Client: How can a helical minibinder cover the exposed aromatic rings and prolines of a bacterial YopX protein domain-containing protein while accommodating the charges around them?

Target: MRLNEFRVYCEFEINGRLEKCMESPASWFLLTQAGTLLSYGPLEMPQPLGKKYKKAIPLFYTGLKDKNRKKIFEGDIIEIDDDWESGEGERGVVRWDEKNAMFRLFCYTKYGGEGWFMPENKTWMKLKIIGNIYENPDFIKN

Starting binder: MEEALDEVIEELDERVEELVSDNGVPPEYEERYKEFMKRTFLEQAAEAEEVSELREVAERLLLRLAADIEYYKEEEEEEER

Modelled complex:
């Protein structure tokens, strides 16, 4: 059975402050077939997200794990230690490539280059998750 | 780690009680909130390797609960209009 596992990155206002949160696993959300996120909280009744939510983004599991056996999700930042493929000390972001219907790495180099990289499945298990673009936006293009 | 887990769960229960009580959630729902929060905490903390991770999960969940309670307040106000 294919699991439909996802995280949710959200930003919401509480007490006049904007709070940022990565809910993993997304136990407090339901995702409709049309792609709409609903709250499914303590009362176990699906509810629309309120106006206080400024951002709520579902991030899907790729089905693959990194070298530390951590699940690789959409938006994760992967450390690439192979100069041949992306240049020295490069990092890639896990993204869904709609044209090819697959998860791939969109890689950045410290010299400003960028492009798609498609690791083989066994290569994914040798890579290391170092963060994600929502919690660690500064990890990209440095 | 087992002792830290029990301490965080107990603290979570207390803070959930405070949040629901302070924000006007009907008392008959308090146990559902506590059970949901405990279950969700155990799911999200299942792979925690350090005590600090347990507390981070708990704090994240409490922020999410506060946001969820605010939604219910907004719904009640709109229904009265």

Consultant: The binder presents its second and third helices, and each substitution is judged against the baseline, the best design so far. All structures and binding effects are computed, reflecting a model's assessment of the interface rather than measurement.

Client: What happens with Arg32→His, Arg39→Gln and Arg60→Gln?

Consultant: They are predicted to weaken binding. In the baseline, these arginines hydrogen-bond to the target's Leu43 backbone, pair with its Glu44 and bond to its Met22 backbone, respectively. Losing their reach and charge may matter, but no reliable pose emerges.

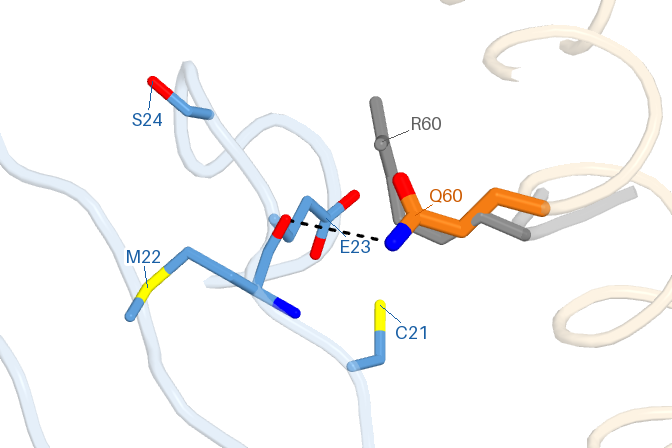
Arg60→Gln near the target's Cys21, Met22 and Glu23, with the old side chain gray, the new orange and target residues blue. In every panel, a dashed line is a polar contact in that particular model; the discussion ignores those that don't recur across predictions.

Client: And Tyr29→Asn with Arg64→Met?

Consultant: This design outperforms in silico and becomes the baseline. Asn29 still touches the target's Leu43. On helix 3, Met64 gives up arginine's salt bridge to the target's Glu23 but adds packing against its Cys10 and Phe12, staying beside Trp28 and Tyr53. A flexible, nonpolar side chain plausibly suits that aromatic cluster, though neither substitution is isolated.

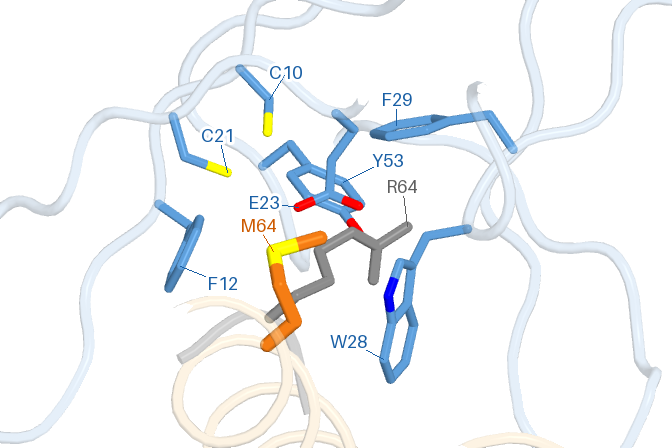
Arg64→Met among the target's Cys10, Phe12, Trp28 and Tyr53.

Client: What about Phe36→Ala and Asp68→Asn?

Consultant: The pair is predicted to be strongly deleterious, with no dependable pose. Phe36, on helix 2, covers the target's Trp28, Tyr40, Gly41 and Pro42, which alanine is probably too small to span. Asn68 also lacks the charge that pairs aspartate with the target's Lys52.

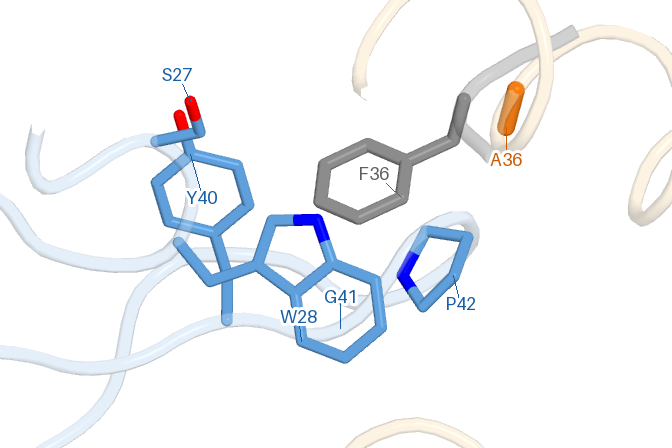
Phe36→Ala beside the target's Trp28, Tyr40 and Pro42.

Client: How do Ala67→Asn and Tyr72→Gln fare?

Consultant: They are predicted to strengthen binding, and both carry forward. Asn67 keeps alanine's contact with the target's Phe12 and adds a hydrogen bond to its Lys52 backbone. Tyr72 only grazes the target, whereas Gln72 bonds to its Glu44. Both helix 3 amides find polar partners, which may explain the gain.

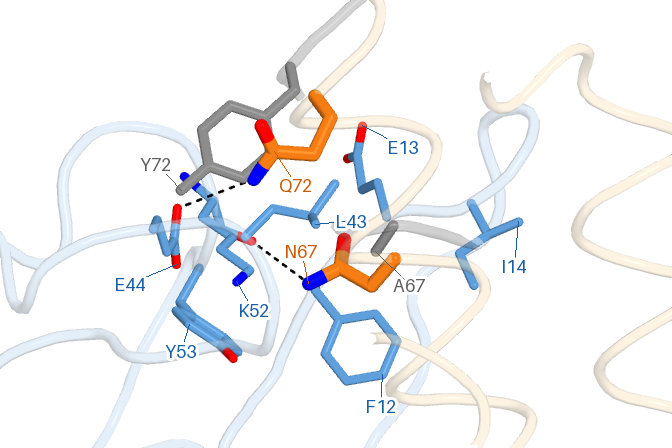
Ala67→Asn and Tyr72→Gln with the target's Phe12, Glu44 and Lys52.

Client: Suppose we make Glu49→Gln and Leu61→Phe?

Consultant: The result is more likely to bind, by the model, and is the new baseline. In the binder's loop, Gln49 trades a salt bridge to the target's Lys70 for packing there and a hydrogen bond to its Asn68 backbone. Phe61 rests against the target's Trp28, which leucine by now scarcely reaches. Either could contribute.

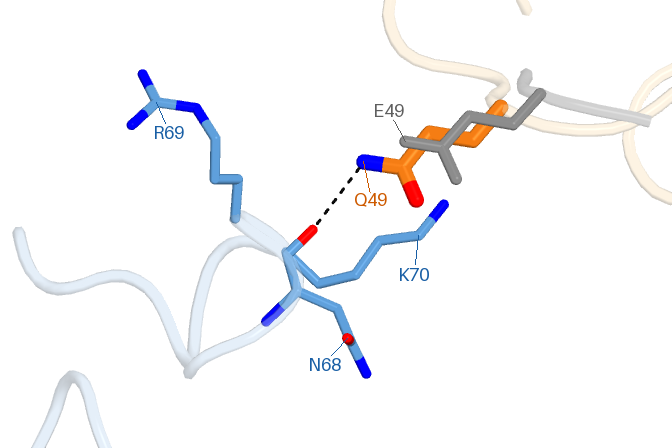
Glu49→Gln beside the target's Asn68 and Lys70.

Client: What of Gln44→Asn, Glu47→Tyr and Arg60→Phe?

Consultant: Predicted binding weakens sharply, and the model cannot place the binder with confidence. In the baseline, Gln44 hydrogen-bonds to the target's Glu23, Ser27 and Pro25 backbone, Glu47 pairs with its Lys71, and Arg60 bonds to its Met22 backbone. A shorter amide and aromatic rings probably cannot reproduce that network.

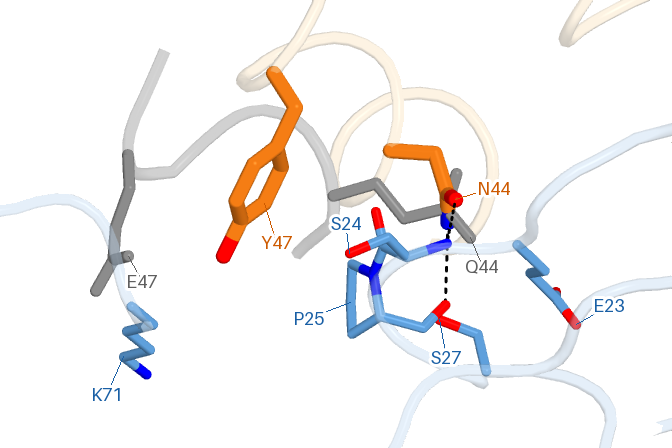
Gln44→Asn and Glu47→Tyr near the target's Glu23, Ser27 and Lys71.

Client: And Phe61→Val with Asp68→Gly?

Consultant: That design underperforms badly in silico, without a trustworthy pose. Both original side chains lie against the target's Trp28, so shrinking them may uncover it. Glycine also forfeits the salt bridge to the target's Lys52 and tends to destabilize helices.

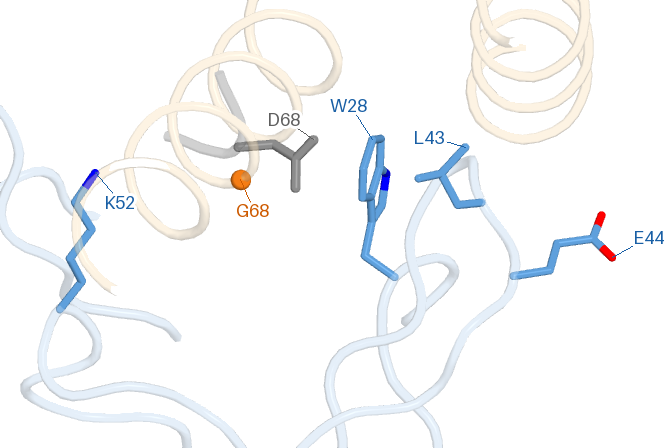
Asp68→Gly near the target's Trp28 and Lys52.

Client: How about Arg32→Val, Phe36→Ile and Thr40→Leu?

Consultant: Together they are predicted to be highly deleterious. Val32 loses arginine's packing on the target's Leu43. Ile36 retains the target's Pro42 but leaves its Trp28 and Tyr40. Leu40 extends from the target's Ser27 to Trp28 and Pro42, yet aliphatic bulk seems a poor replacement for a broad ring at 36.

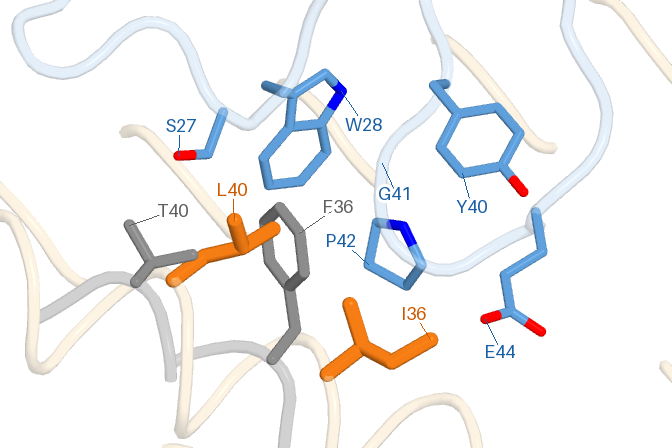
Phe36→Ile and Thr40→Leu against the target's Ser27, Trp28 and Pro42.

Client: What follows from Tyr33→Leu, Phe61→Tyr and Leu63→Ile?

Consultant: The binder is far less likely to bind, by the model. Leu33 keeps the target's Pro42 and Leu43, and Tyr61 keeps its Trp28 while adding a hydrogen bond to Glu23. Ile63, however, moves from the target's Phe12 and Glu19 to Ile14 and Lys52, and the binder's Asn29 and Arg32 lose the target's Leu43. A shifted fit may outweigh the new bond.

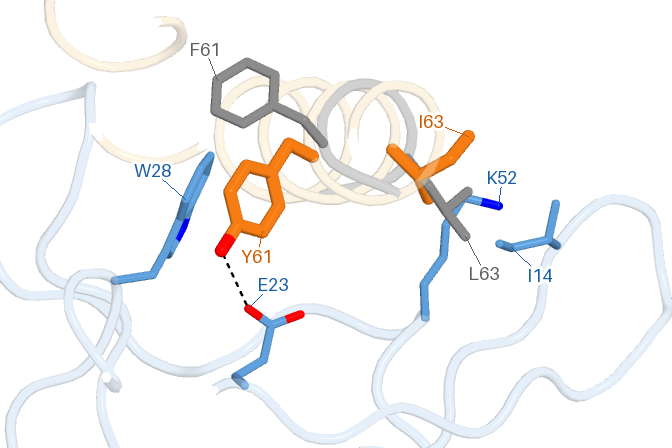
Leu63→Ile and Phe61→Tyr near the target's Ile14, Glu23, Trp28 and Lys52, with the old binder laid onto the new pose.

Client: And Phe36→Trp with Gln44→Glu?

Consultant: These are predicted to weaken binding. Trp36 keeps phenylalanine's contacts and adds the target's Gly41. The binder's Glu44 loses glutamine's hydrogen bonds and puts negative charge near the target's Glu23, making it the likelier liability.

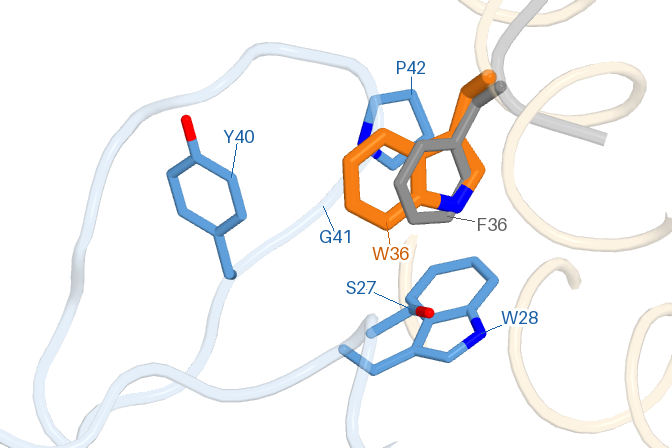
Phe36→Trp over the target's Trp28, Tyr40, Gly41 and Pro42.

Client: What if Phe36→Trp comes with Thr40→Val and Glu43→Asn?

Consultant: That combination is predicted to be beneficial and becomes the baseline. Trp36 spans the target's Trp28, Tyr40, Gly41 and Pro42. Val40 touches its Ser27 as threonine does, and Asn43, like glutamate, only brushes its Pro25 and Ser27. This supports suspecting the binder's Glu44 in the previous design, without proving that tryptophan drives the gain.

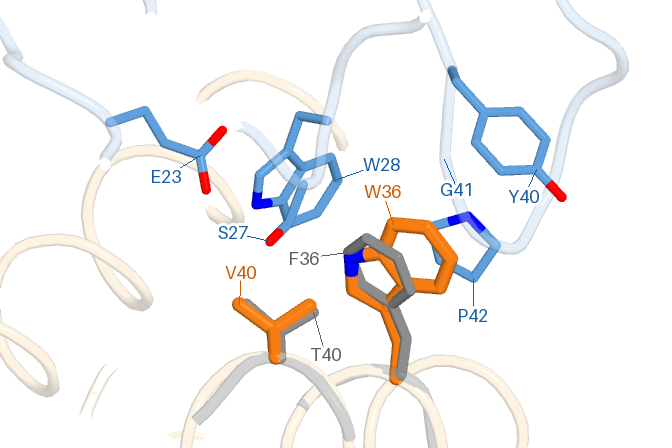
Phe36→Trp and Thr40→Val beside the target's Ser27, Trp28 and Pro42.

Client: How do Asn43→Leu and Glu47→Asp compare?

Consultant: They underperform severely in silico, yielding no convincing pose. Asp47 keeps the charge but may be too short to reach the target's Lys71. Leu43 puts a hydrophobic group where the binder has little contact to bury it.

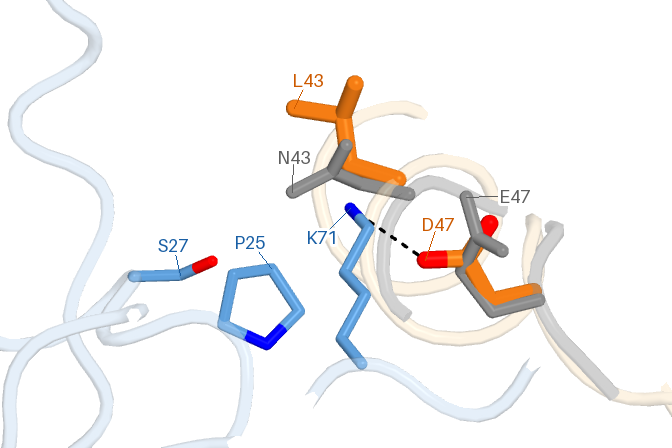
Glu47→Asp and Asn43→Leu near the target's Pro25, Ser27 and Lys71.

Client: And Val40→Ala, Asn43→Gln and Tyr71→Met?

Consultant: They are predicted to weaken binding greatly. Ala40 hardly reaches the target's Ser27, and Gln43 remains peripheral. Met71 packs against the target's Lys52 and Tyr53 but lacks tyrosine's hydrogen bond to its Gln47. The binder's Asn67 also loses its backbone bond, so several small losses may add up.

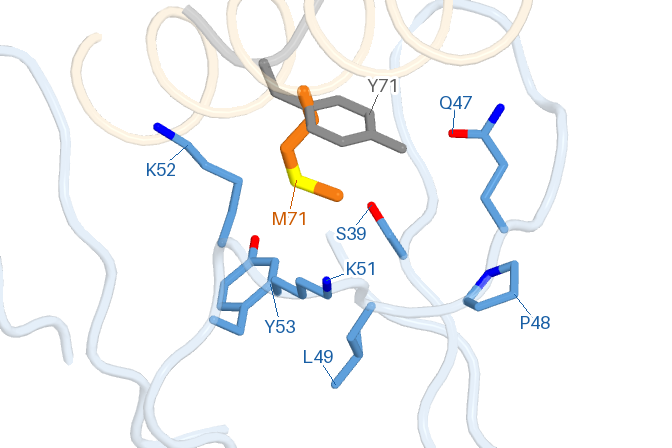
Tyr71→Met near the target's Gln47, Lys52 and Tyr53.

Client: What about Trp36→Glu, Leu63→Val and Tyr71→Gln?

Consultant: This design is much less likely to bind, by the model, and its placement is uncertain. Glu36 brings charge to the largely nonpolar patch that tryptophan covers. Val63 and Gln71 offer less surface for the target's Phe12 and Lys52, respectively. Any of these could be responsible.

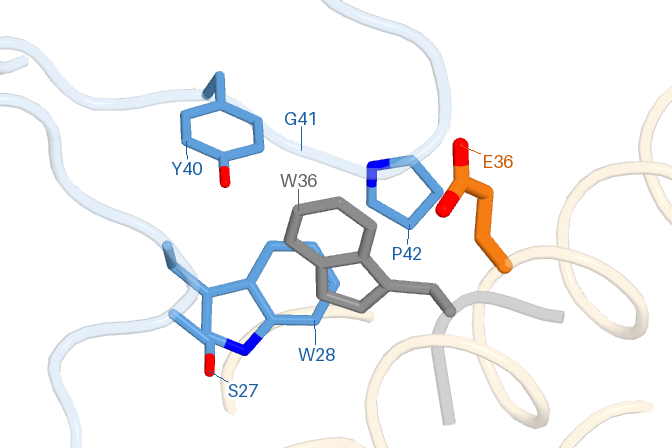
Trp36→Glu facing the target's Trp28, Tyr40 and Pro42.

Client: And Phe61→Gly with Asp68→Arg?

Consultant: The prediction is strongly deleterious. Arg68 gains a salt bridge to the target's Glu44 and a hydrogen bond to its Tyr40 backbone, but now faces its Lys52 with like charge. Gly61 all but abandons the target's Trp28. The new bonds apparently cannot compensate.

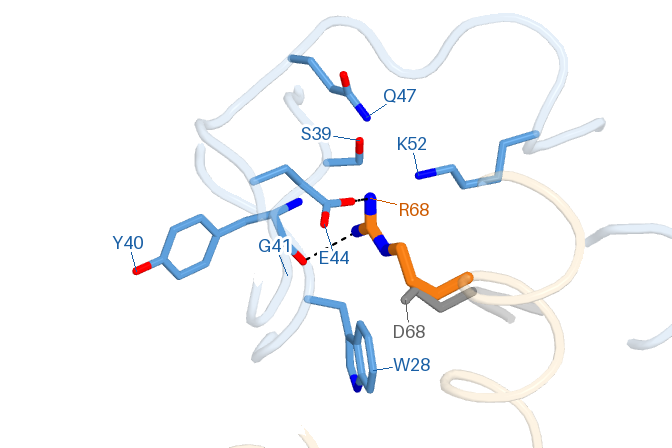
Asp68→Arg among the target's Tyr40, Glu44 and Lys52.

Client: What do Tyr33→His, Val40→Gln and Glu53→Ala do?

Consultant: They are predicted to weaken binding substantially. His33 keeps the target's Pro42 and Leu43, and Gln40 adds a hydrogen bond to its Ser27. Ala53 loses the salt bridge to the target's Lys70, while the binder's Glu47 and Gln49 also lose contacts nearby. That edge of the interface may be loosening.

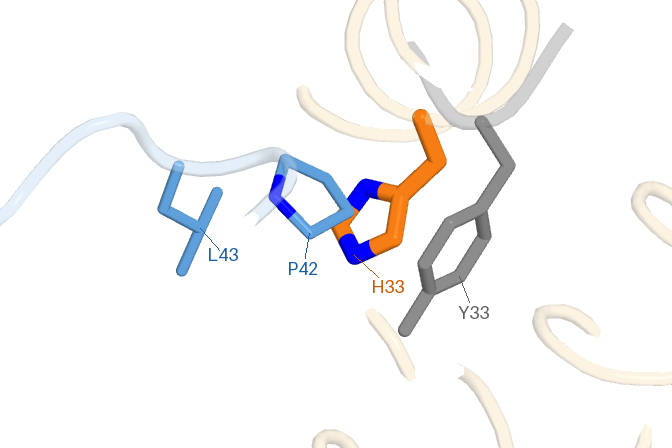
Tyr33→His beside the target's Pro42 and Leu43.

Client: Which design is best overall?

Consultant: The baseline carrying Tyr29→Asn, Phe36→Trp, Thr40→Val, Glu43→Asn, Glu49→Gln, Leu61→Phe, Arg64→Met, Ala67→Asn and Tyr72→Gln. It far outperforms the start in silico, with a confidently predicted interface.

Final binder: MEEALDEVIEELDERVEELVSDNGVPPENEERYKEWMKRVFLNQAAEAQEVSELREVAERFLLMLANDIEYQKEEEEEEER

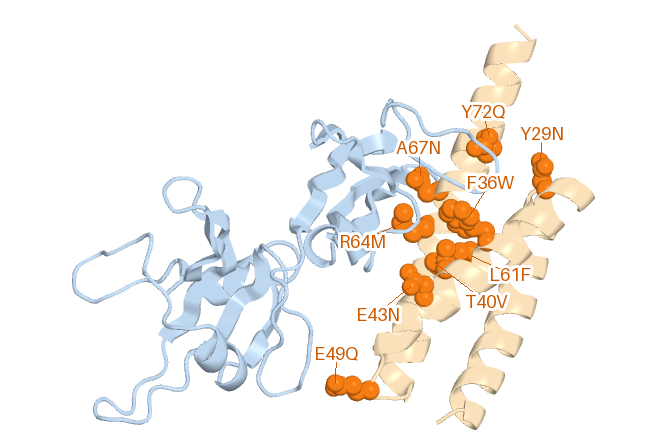
The final complex, with the target pale blue, the binder pale orange and side chains that differ from the start as orange spheres.

Client: So what does this target want?

Consultant: The predictions favor nonpolar cover around the target's Trp28: a large aromatic at binder position 36, phenylalanine at 61 and methionine at 64, with Leu63 against the target's Phe12 and Tyr33 against its Pro42 and Leu43.

Around that core, they favor polar groups of the right length. The binder's Gln44 serves the target's Glu23 and Ser27, while its Gln49, Arg60 and Asn67 bond to target backbone. Its Tyr71 and Gln72 reach the target's Gln47 and Glu44, and its Glu47, Glu53 and Asp68 pair with the target's Lys71, Lys70 and Lys52.

They disfavor shrinking 36 or 61, putting an acid at 36 or 44, and shortening or removing the acids that meet those lysines. Because the substitutions come in groups, these preferences remain inferences.